# Design review: an antibody Fv against a C_GCAxxG_C_C family protein

The surface that the binder covered on its target, a C_GCAxxG_C_C family protein from the PVC group, had two parts. One was a hydrophobic patch among helices, edged with glutamates. The other was a neighbouring glycine-rich loop carrying a tyrosine, with several arginines in and around it. All structures and outcomes described here were computed, and none was tested experimentally.

Target sequence: MPIQKVLTAYTQERLNCAQSVLRGFQDKTGISQEAIDEARAFGGGRAYEGRCGALYAALELIKSSQAKEAMIHTFIQQAGSDKCREIRKIGKLKCIDCVRLAAEELVKLSDTNFIQ

Starting design: VH: EVQLVESGAEVKKPGASVKVSCKASGYTFTRYEMHWVRQAPGQRLEWMGWIHVKEDSTKYSQKFQDRVTITRDTSASTAYMELSSLRSEDTAIYYCARGYGDLSSILTGGVTTSGIYWGQGTLVTVSS VL: QSALTQPASVSGSPGQSITISCTGTSSDVDDMDYVSWFQQHPGKAPKLMLYDVSKRASGVSSRFSGSKSGNTASLTISGLQAEDEADYYCSSDLEDKTWVFGGGTKLTVL

Modelled complex:
């Protein structure tokens, strides 16, 4: 189950938000362990524009511009922002909740929406 | 392999502007951001800003934001840094440096982020 | 006021191990897990040695290792050699791809 793998990666494998999303969808997308290791660089708002690492990783797994826009909208609605610093300041969701949200929205997408 | 080749040394008077170029080769130019870093004689490295080459968006250090403009020409695989209203304390070596890239480059290219690469540096001397 | 503080100089003899420290001293450096180390010889551009505290860049000798404790990252060079004499800079990756650098440490091999 991708959601369970994402949560296990975050809680038990000591992976950050971005890495956890990639880890949980590794089997579906075929991304390498090396790529997951390198994704550590995007945690803590270190992605472009200060974006939430879980959201950023999820967006990079998606091909469709429409699906990407929907994901961003969902984060703004549920977390209050798509920016890591603002999400923390608003406090609606904790980091683990953002990781779960990204995973939940990704599992809704058909396989044709994912990079390969 | 990855190379960043900068334009030649410049001598400028106070109040002038300088534009340094950085021609990239050996990698897909649009997949990596380009940073600009300067180093005054005997001083630390000082981050000036970056350009997201694919999106043509920039972020500048607060210190330089009023005077620096970073641009790129994707057809020439070249980034540029322009610093205006030069002062003597702007005398420094100006480096371009390729950053780690975006996540898509990591996911699709298999290239590690261990490849931060620097240009050879451009000496800009500001004297009256 | 530097966000990352390094000693101005360190020295060691050939064959010894030396350690260079890099301490986050500003709220802007919220996580020392993103420290990189650069080696710079006179007249040359910096060269990436380590990233993410302890990961060696491609082609870098295993004599270079990194660690952190609390808000201090450390670069350790074992089996010191004459060619290790250089300036060493730490940096940290901050929010929105921003970089900050330490003041640099001059390593002298005696």

Residues are numbered sequentially along each chain. Binder residues are marked VH or VL, and unmarked residues belong to the target.

In the starting design, VH Leu103, VH Ile106 and VH Leu107 of CDR-H3 lay on the helical patch. VH Glu33, VH Trp50, VH His52 and VL Lys97 gathered around the target's Tyr48, while acidic VL side chains paired with Arg40, Arg46 and Arg85.

## 1. VH Ser104 to Arg

Replacing VH Ser104 with Arg increased predicted affinity over the starting design. The serine, in CDR-H3, had only grazed Glu60. The arginine formed a salt bridge with it, hydrogen-bonded to the backbones of Glu60 and Ile62, and packed against Glu60 and Ile115. Its reach and positive charge apparently outweighed the like charge of nearby Lys68 and some lost packing on Tyr48 and Ala41. The replacement was carried forward.

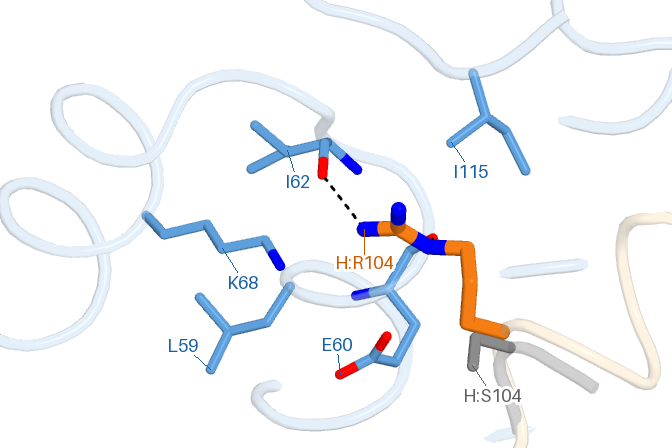
VH Ser104 to Arg, with the old side chain in gray, the new one in orange, and target residues including Glu60, Ile62, Lys68 and Ile115 in blue. The close-ups each come from a single predicted structure, whose polar contacts are dashed; only those that persist from model to model count as bonds in the text.

## 2. VL Asp93 to Asn and VL Lys97 to Asp

With VL Asp93 changed to Asn and VL Lys97 to Asp, predicted affinity decreased relative to the best design so far. Both sit in CDR-L3. The asparagine kept the hydrogen bond from its own backbone to Arg46, but the new aspartate gave up the lysine's packing on Tyr48. VL Asp30 also lost its salt bridge to Arg46. Either replacement could have been responsible, and neither was kept.

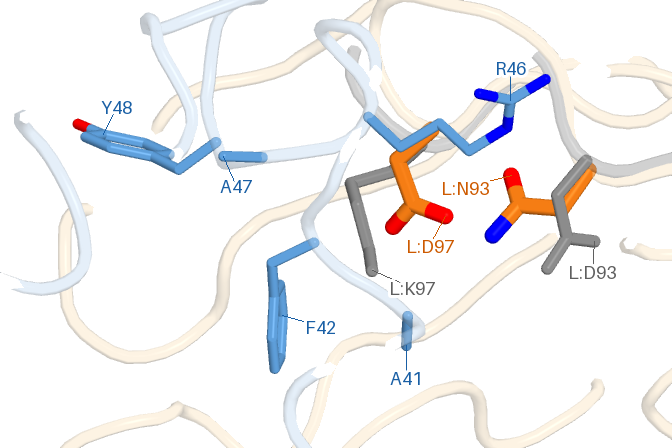
VL Asp93 to Asn and VL Lys97 to Asp, beside the target's Phe42, Arg46 and Tyr48.

## 3. VL Asp93 to Thr

VL Asp93 to Thr caused a large decrease in predicted affinity. The aspartate had bonded to Arg46 through its backbone, and the mutant could not be placed reliably on the target. A β-branched side chain may have distorted CDR-L3 in a way that the more aspartate-like asparagine had not.

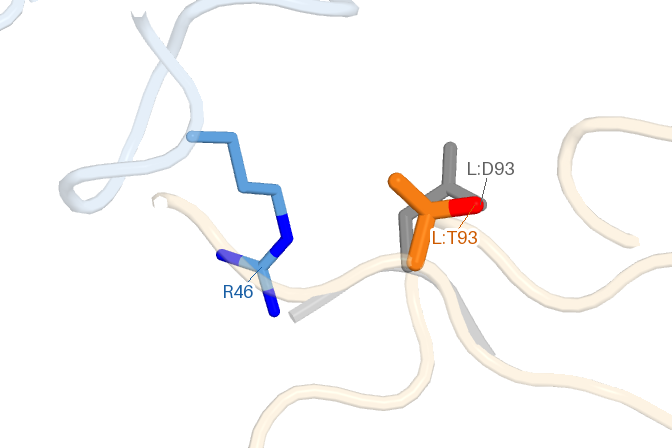
VL Asp93 to Thr, overlaid on the earlier design's pose near the target's Arg46.

## 4. VH Leu107 to Pro

Predicted affinity fell sharply when VH Leu107 became Pro. This CDR-H3 leucine had nestled against Leu22, Ile31, Glu60 and Ile115, and no dependable binding pose emerged without it. Proline is shorter and restricts the backbone, so it probably cost both hydrophobic packing and loop shape.

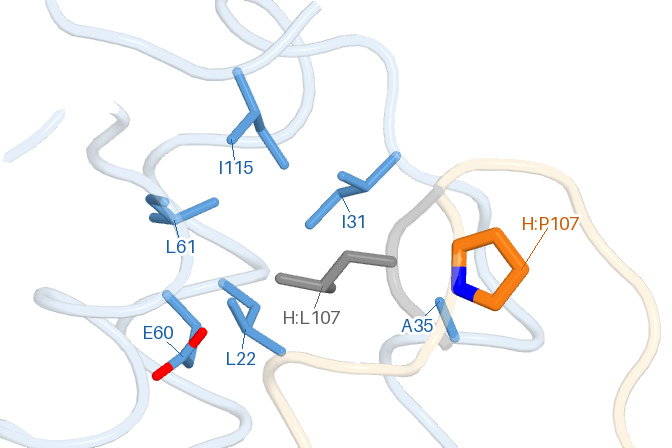
VH Leu107 to Pro, superimposed on the earlier pose among the target's Leu22, Ile31, Glu60 and Ile115.

## 5. VH Gly101 to Leu and VL Lys97 to Asn

Combining VH Gly101 to Leu with VL Lys97 to Asn greatly decreased predicted affinity. The CDR-H3 glycine had brushed Phe42 and Tyr48, and the leucine, despite its bulk, only brushed Phe42. The asparagine lost the lysine's packing on Tyr48, and neighbouring VL Asp96 let go of Glu49. Gains elsewhere, including a salt bridge from VL Glu95 to Arg88, evidently did not compensate. The loss could not be assigned to either replacement alone.

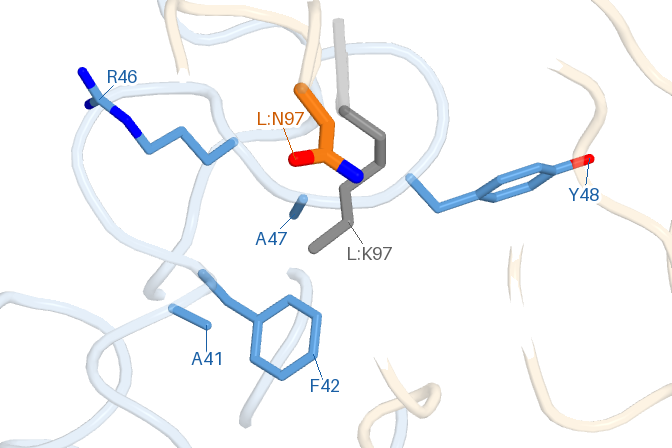
VL Lys97 to Asn, shown with the target's Phe42, Arg46 and Tyr48.

## 6. VH Gly101 to Tyr

Changing VH Gly101 to Tyr decreased predicted affinity. Where the glycine had made only marginal contact, the tyrosine packed against Glu38 and hydrogen-bonded to it, although VL Glu95 lost its packing on Arg85. These contacts did not readily explain the decrease. A large side chain may have strained CDR-H3.

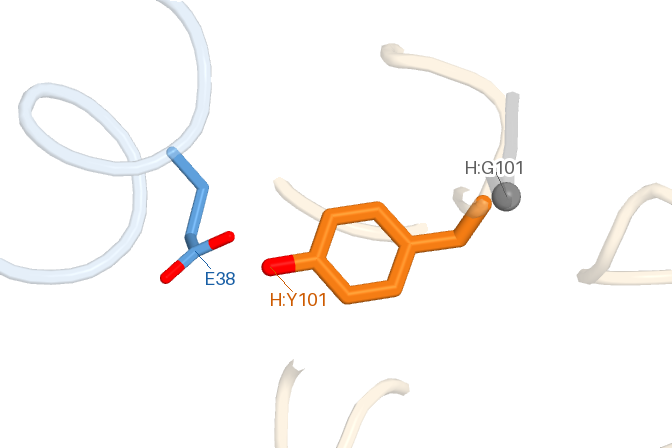
VH Gly101 to Tyr, next to the target's Glu38.

## 7. VL Glu95 to Asp

The VL Glu95 to Asp mutant showed a decrease in predicted affinity. The CDR-L3 glutamate had rested on Gly45 and Arg85 and formed a salt bridge with the latter. Aspartate kept only the packing on Arg85, and the bridge between VL Asp30 and Arg46 also disappeared. With the charge unchanged, the likely cause was a side chain one methylene too short.

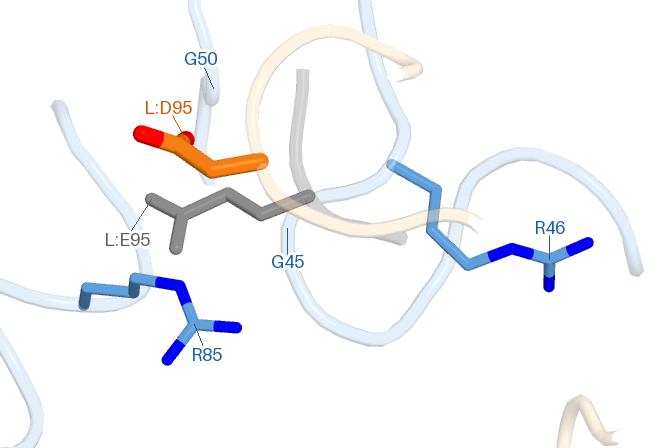
VL Glu95 to Asp, with the target's Gly45, Arg46 and Arg85.

## 8. VL Glu95 to Tyr and VL Lys97 to Tyr

VL Glu95 to Tyr, together with VL Lys97 to Tyr, brought a steep decrease in predicted affinity. The original residues had engaged Gly45, Arg85 and Tyr48, but the mutant's pose was too uncertain to interpret. Two aromatic rings may have crowded CDR-L3, and tyrosine could not supply the salt bridge to Arg85. Their separate effects remained unknown.

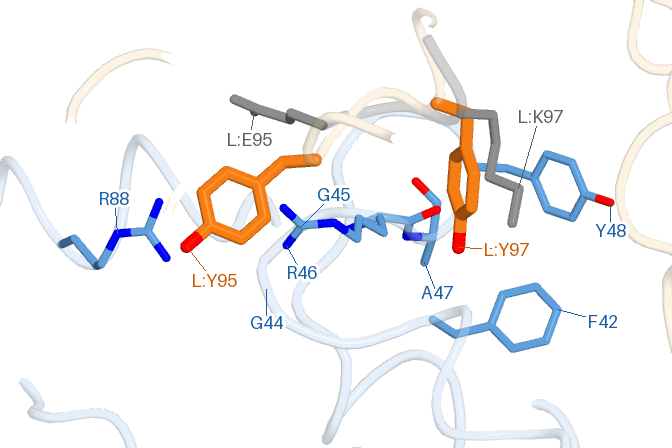
VL Glu95 to Tyr and VL Lys97 to Tyr, overlaid on the earlier pose near the target's Gly45, Arg46, Tyr48 and Arg88.

## 9. VL Glu95 to Val

Predicted affinity decreased with VL Glu95 to Val. Valine preserved the packing on Gly45 and Arg85 but could not form the salt bridge. The bridges from VL Asp30 to Arg46 and VL Asp33 to Arg40 were lost as well. Taken with the aspartate mutant, this suggested that the position needed both charge and length.

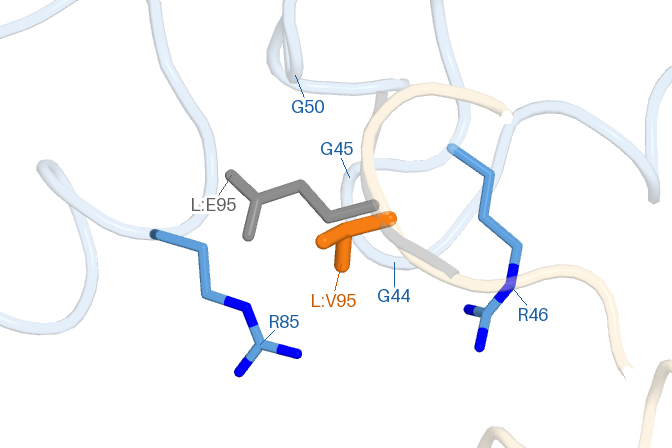
VL Glu95 to Val, alongside the target's Gly45, Arg46 and Arg85.

## 10. VH Glu33 to Leu

Replacing VH Glu33 with Leu decreased predicted affinity severely. This CDR-H1 glutamate had only light contact with Tyr48 in the best design so far, yet the mutant had no trustworthy pose. That contact alone did not explain so large a loss. The glutamate had hydrogen-bonded to Tyr48 in the starting design, so a polar group may have mattered here.

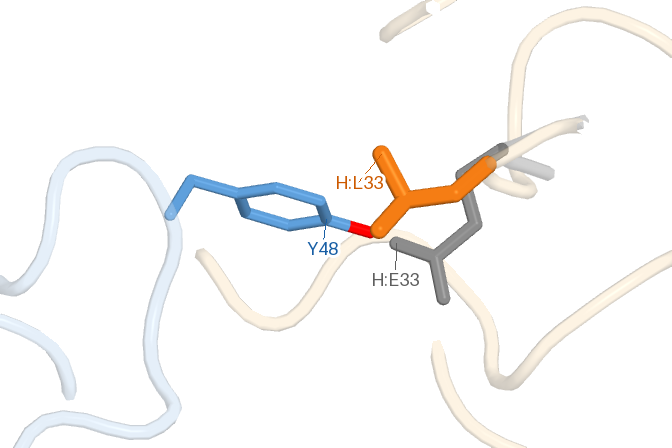
VH Glu33 to Leu, placed on the earlier pose beside the target's Tyr48.

## 11. VH Gly101 to Ala

VH Gly101 to Ala increased predicted affinity. Like the glycine, the alanine scarcely reached Phe42 and Tyr48, but VH Glu33 regained its packing on Tyr48. A methyl group may have steadied CDR-H3 without the bulk of leucine or tyrosine. This mutant, which retained VH Arg104, became the best design so far.

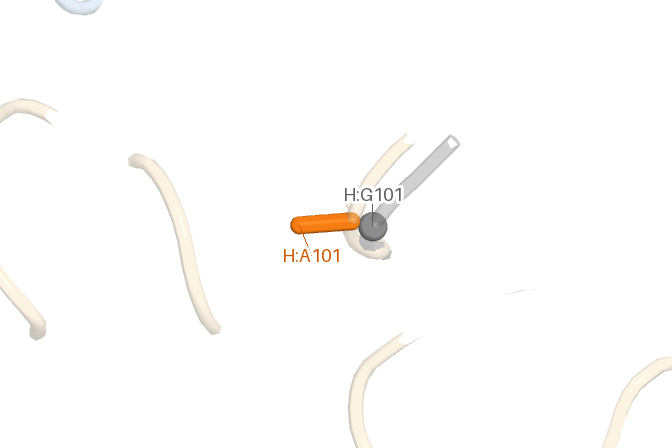
VH Gly101 to Ala, with no target residue near enough to be drawn.

## 12. VH Trp50 to Phe and VH Thr113 to Ser

Pairing VH Trp50 to Phe with VH Thr113 to Ser produced an increase in predicted affinity. In CDR-H2, the smaller ring still packed against Tyr48. In CDR-H3, the threonine had by now nearly lost touch with Glu38, whereas the serine hydrogen-bonded to it through both backbone and side chain. Elsewhere, VH Leu103 gained packing on Leu22, VL Glu95 a salt bridge to Arg88, and VL Asp96 a hydrogen bond to the Gly50 backbone. The smaller side chains may have let the Fv settle more closely, though neither was tested alone. Both were carried forward.

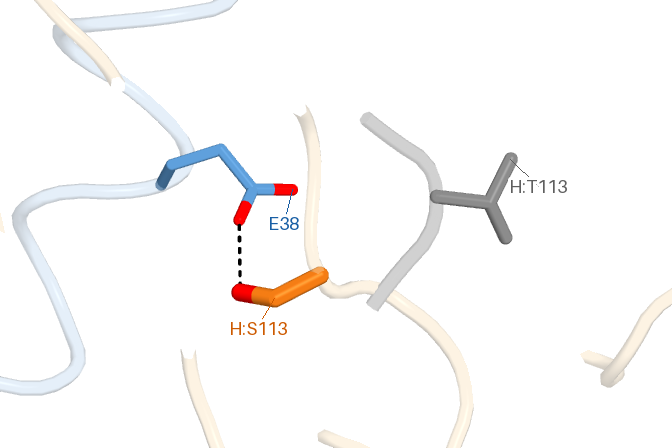
VH Thr113 to Ser beside the target's Glu38, with the old binder overlaid on the new pose.

## 13. VL Glu95 to Trp

When VL Glu95 was changed to Trp, predicted affinity decreased greatly. The tryptophan still lay against Arg85 but lost the packing on Gly45 and the salt bridges to Arg85 and Arg88. Despite some new contacts, Tyr48 lost its hydrogen bond with VH Glu33 and its packing with VH Phe50, and VH Leu103 left Leu22. The bulky ring probably shifted the wider interface.

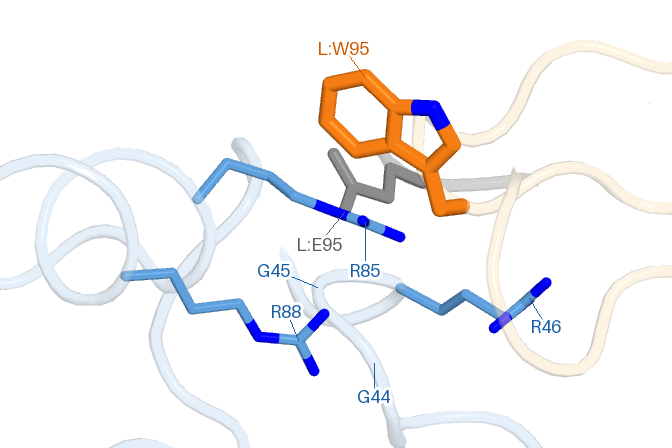
VL Glu95 to Trp, with the target's Gly45, Arg85 and Arg88.

## 14. VH Arg104 to Ser and VL Lys97 to Gly

VH Arg104 to Ser, combined with VL Lys97 to Gly, led to a large decrease in predicted affinity. The serine gave up the arginine's hold on Glu60, Ile62 and Ile115, and the glycine lost the lysine's packing on Phe42 and Tyr48. VH Glu33 and VH Phe50 again lost contacts with Tyr48. The first mutant suggested that removing the arginine contributed, but the glycine's share was not isolated.

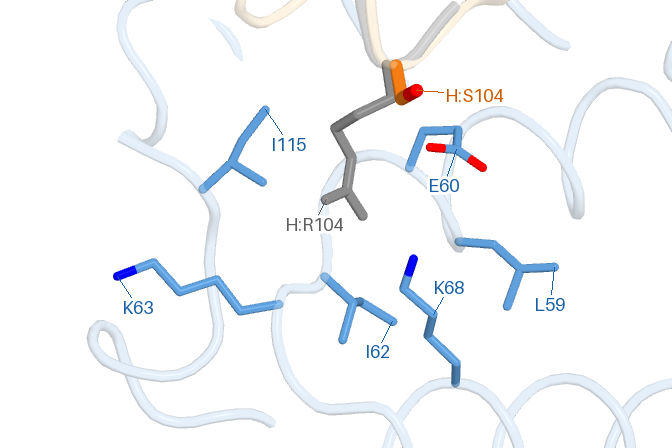
VH Arg104 to Ser, near the target's Glu60, Ile62, Lys68 and Ile115.

## The final design and what the target favored

The best design overall came from mutant 12, and its predicted affinity was far above that of the start. It carried VH Trp50 to Phe, VH Gly101 to Ala, VH Ser104 to Arg and VH Thr113 to Ser, with VL unchanged.

Final design: VH: EVQLVESGAEVKKPGASVKVSCKASGYTFTRYEMHWVRQAPGQRLEWMGFIHVKEDSTKYSQKFQDRVTITRDTSASTAYMELSSLRSEDTAIYYCARGYADLRSILTGGVTSSGIYWGQGTLVTVSS VL: QSALTQPASVSGSPGQSITISCTGTSSDVDDMDYVSWFQQHPGKAPKLMLYDVSKRASGVSSRFSGSKSGNTASLTISGLQAEDEADYYCSSDLEDKTWVFGGGTKLTVL

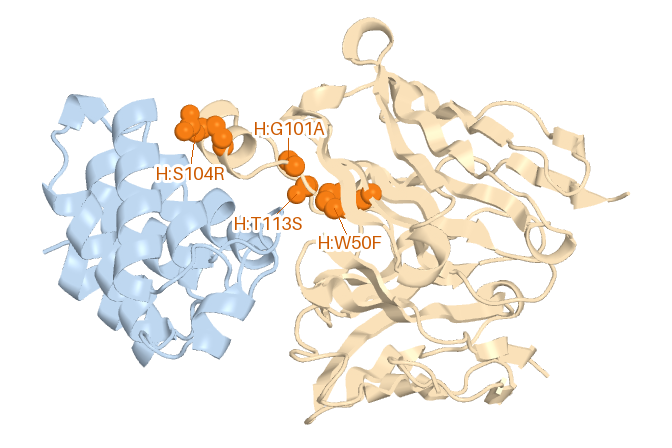
The whole final complex, with the target in pale blue, the binder in pale orange, and side chains that differ from the start as orange spheres.

On the helical patch, the predictions favored hydrophobic anchors with polar residues at the rim. Leucines at VH 103 (never varied) and VH 107 covered the patch, arginine at VH 104 reached Glu60, and a small hydroxyl side chain at VH 113 met Glu38. At VH 101, alanine was preferred to glycine or tyrosine.

Around Tyr48, the favored designs had glutamate at VH 33, an aromatic ring at VH 50 and lysine at VL 97, although that lysine was only ever replaced alongside another residue. The target's arginines were best met by acidic VL residues, most clearly a full-length glutamate at VL 95 facing Arg85 and Arg88.

The predictions argued against proline at VH 107, leucine at VH 33, threonine in place of VL Asp93, bulk at VH 101, and any shorter, neutral or especially aromatic side chain at VL 95.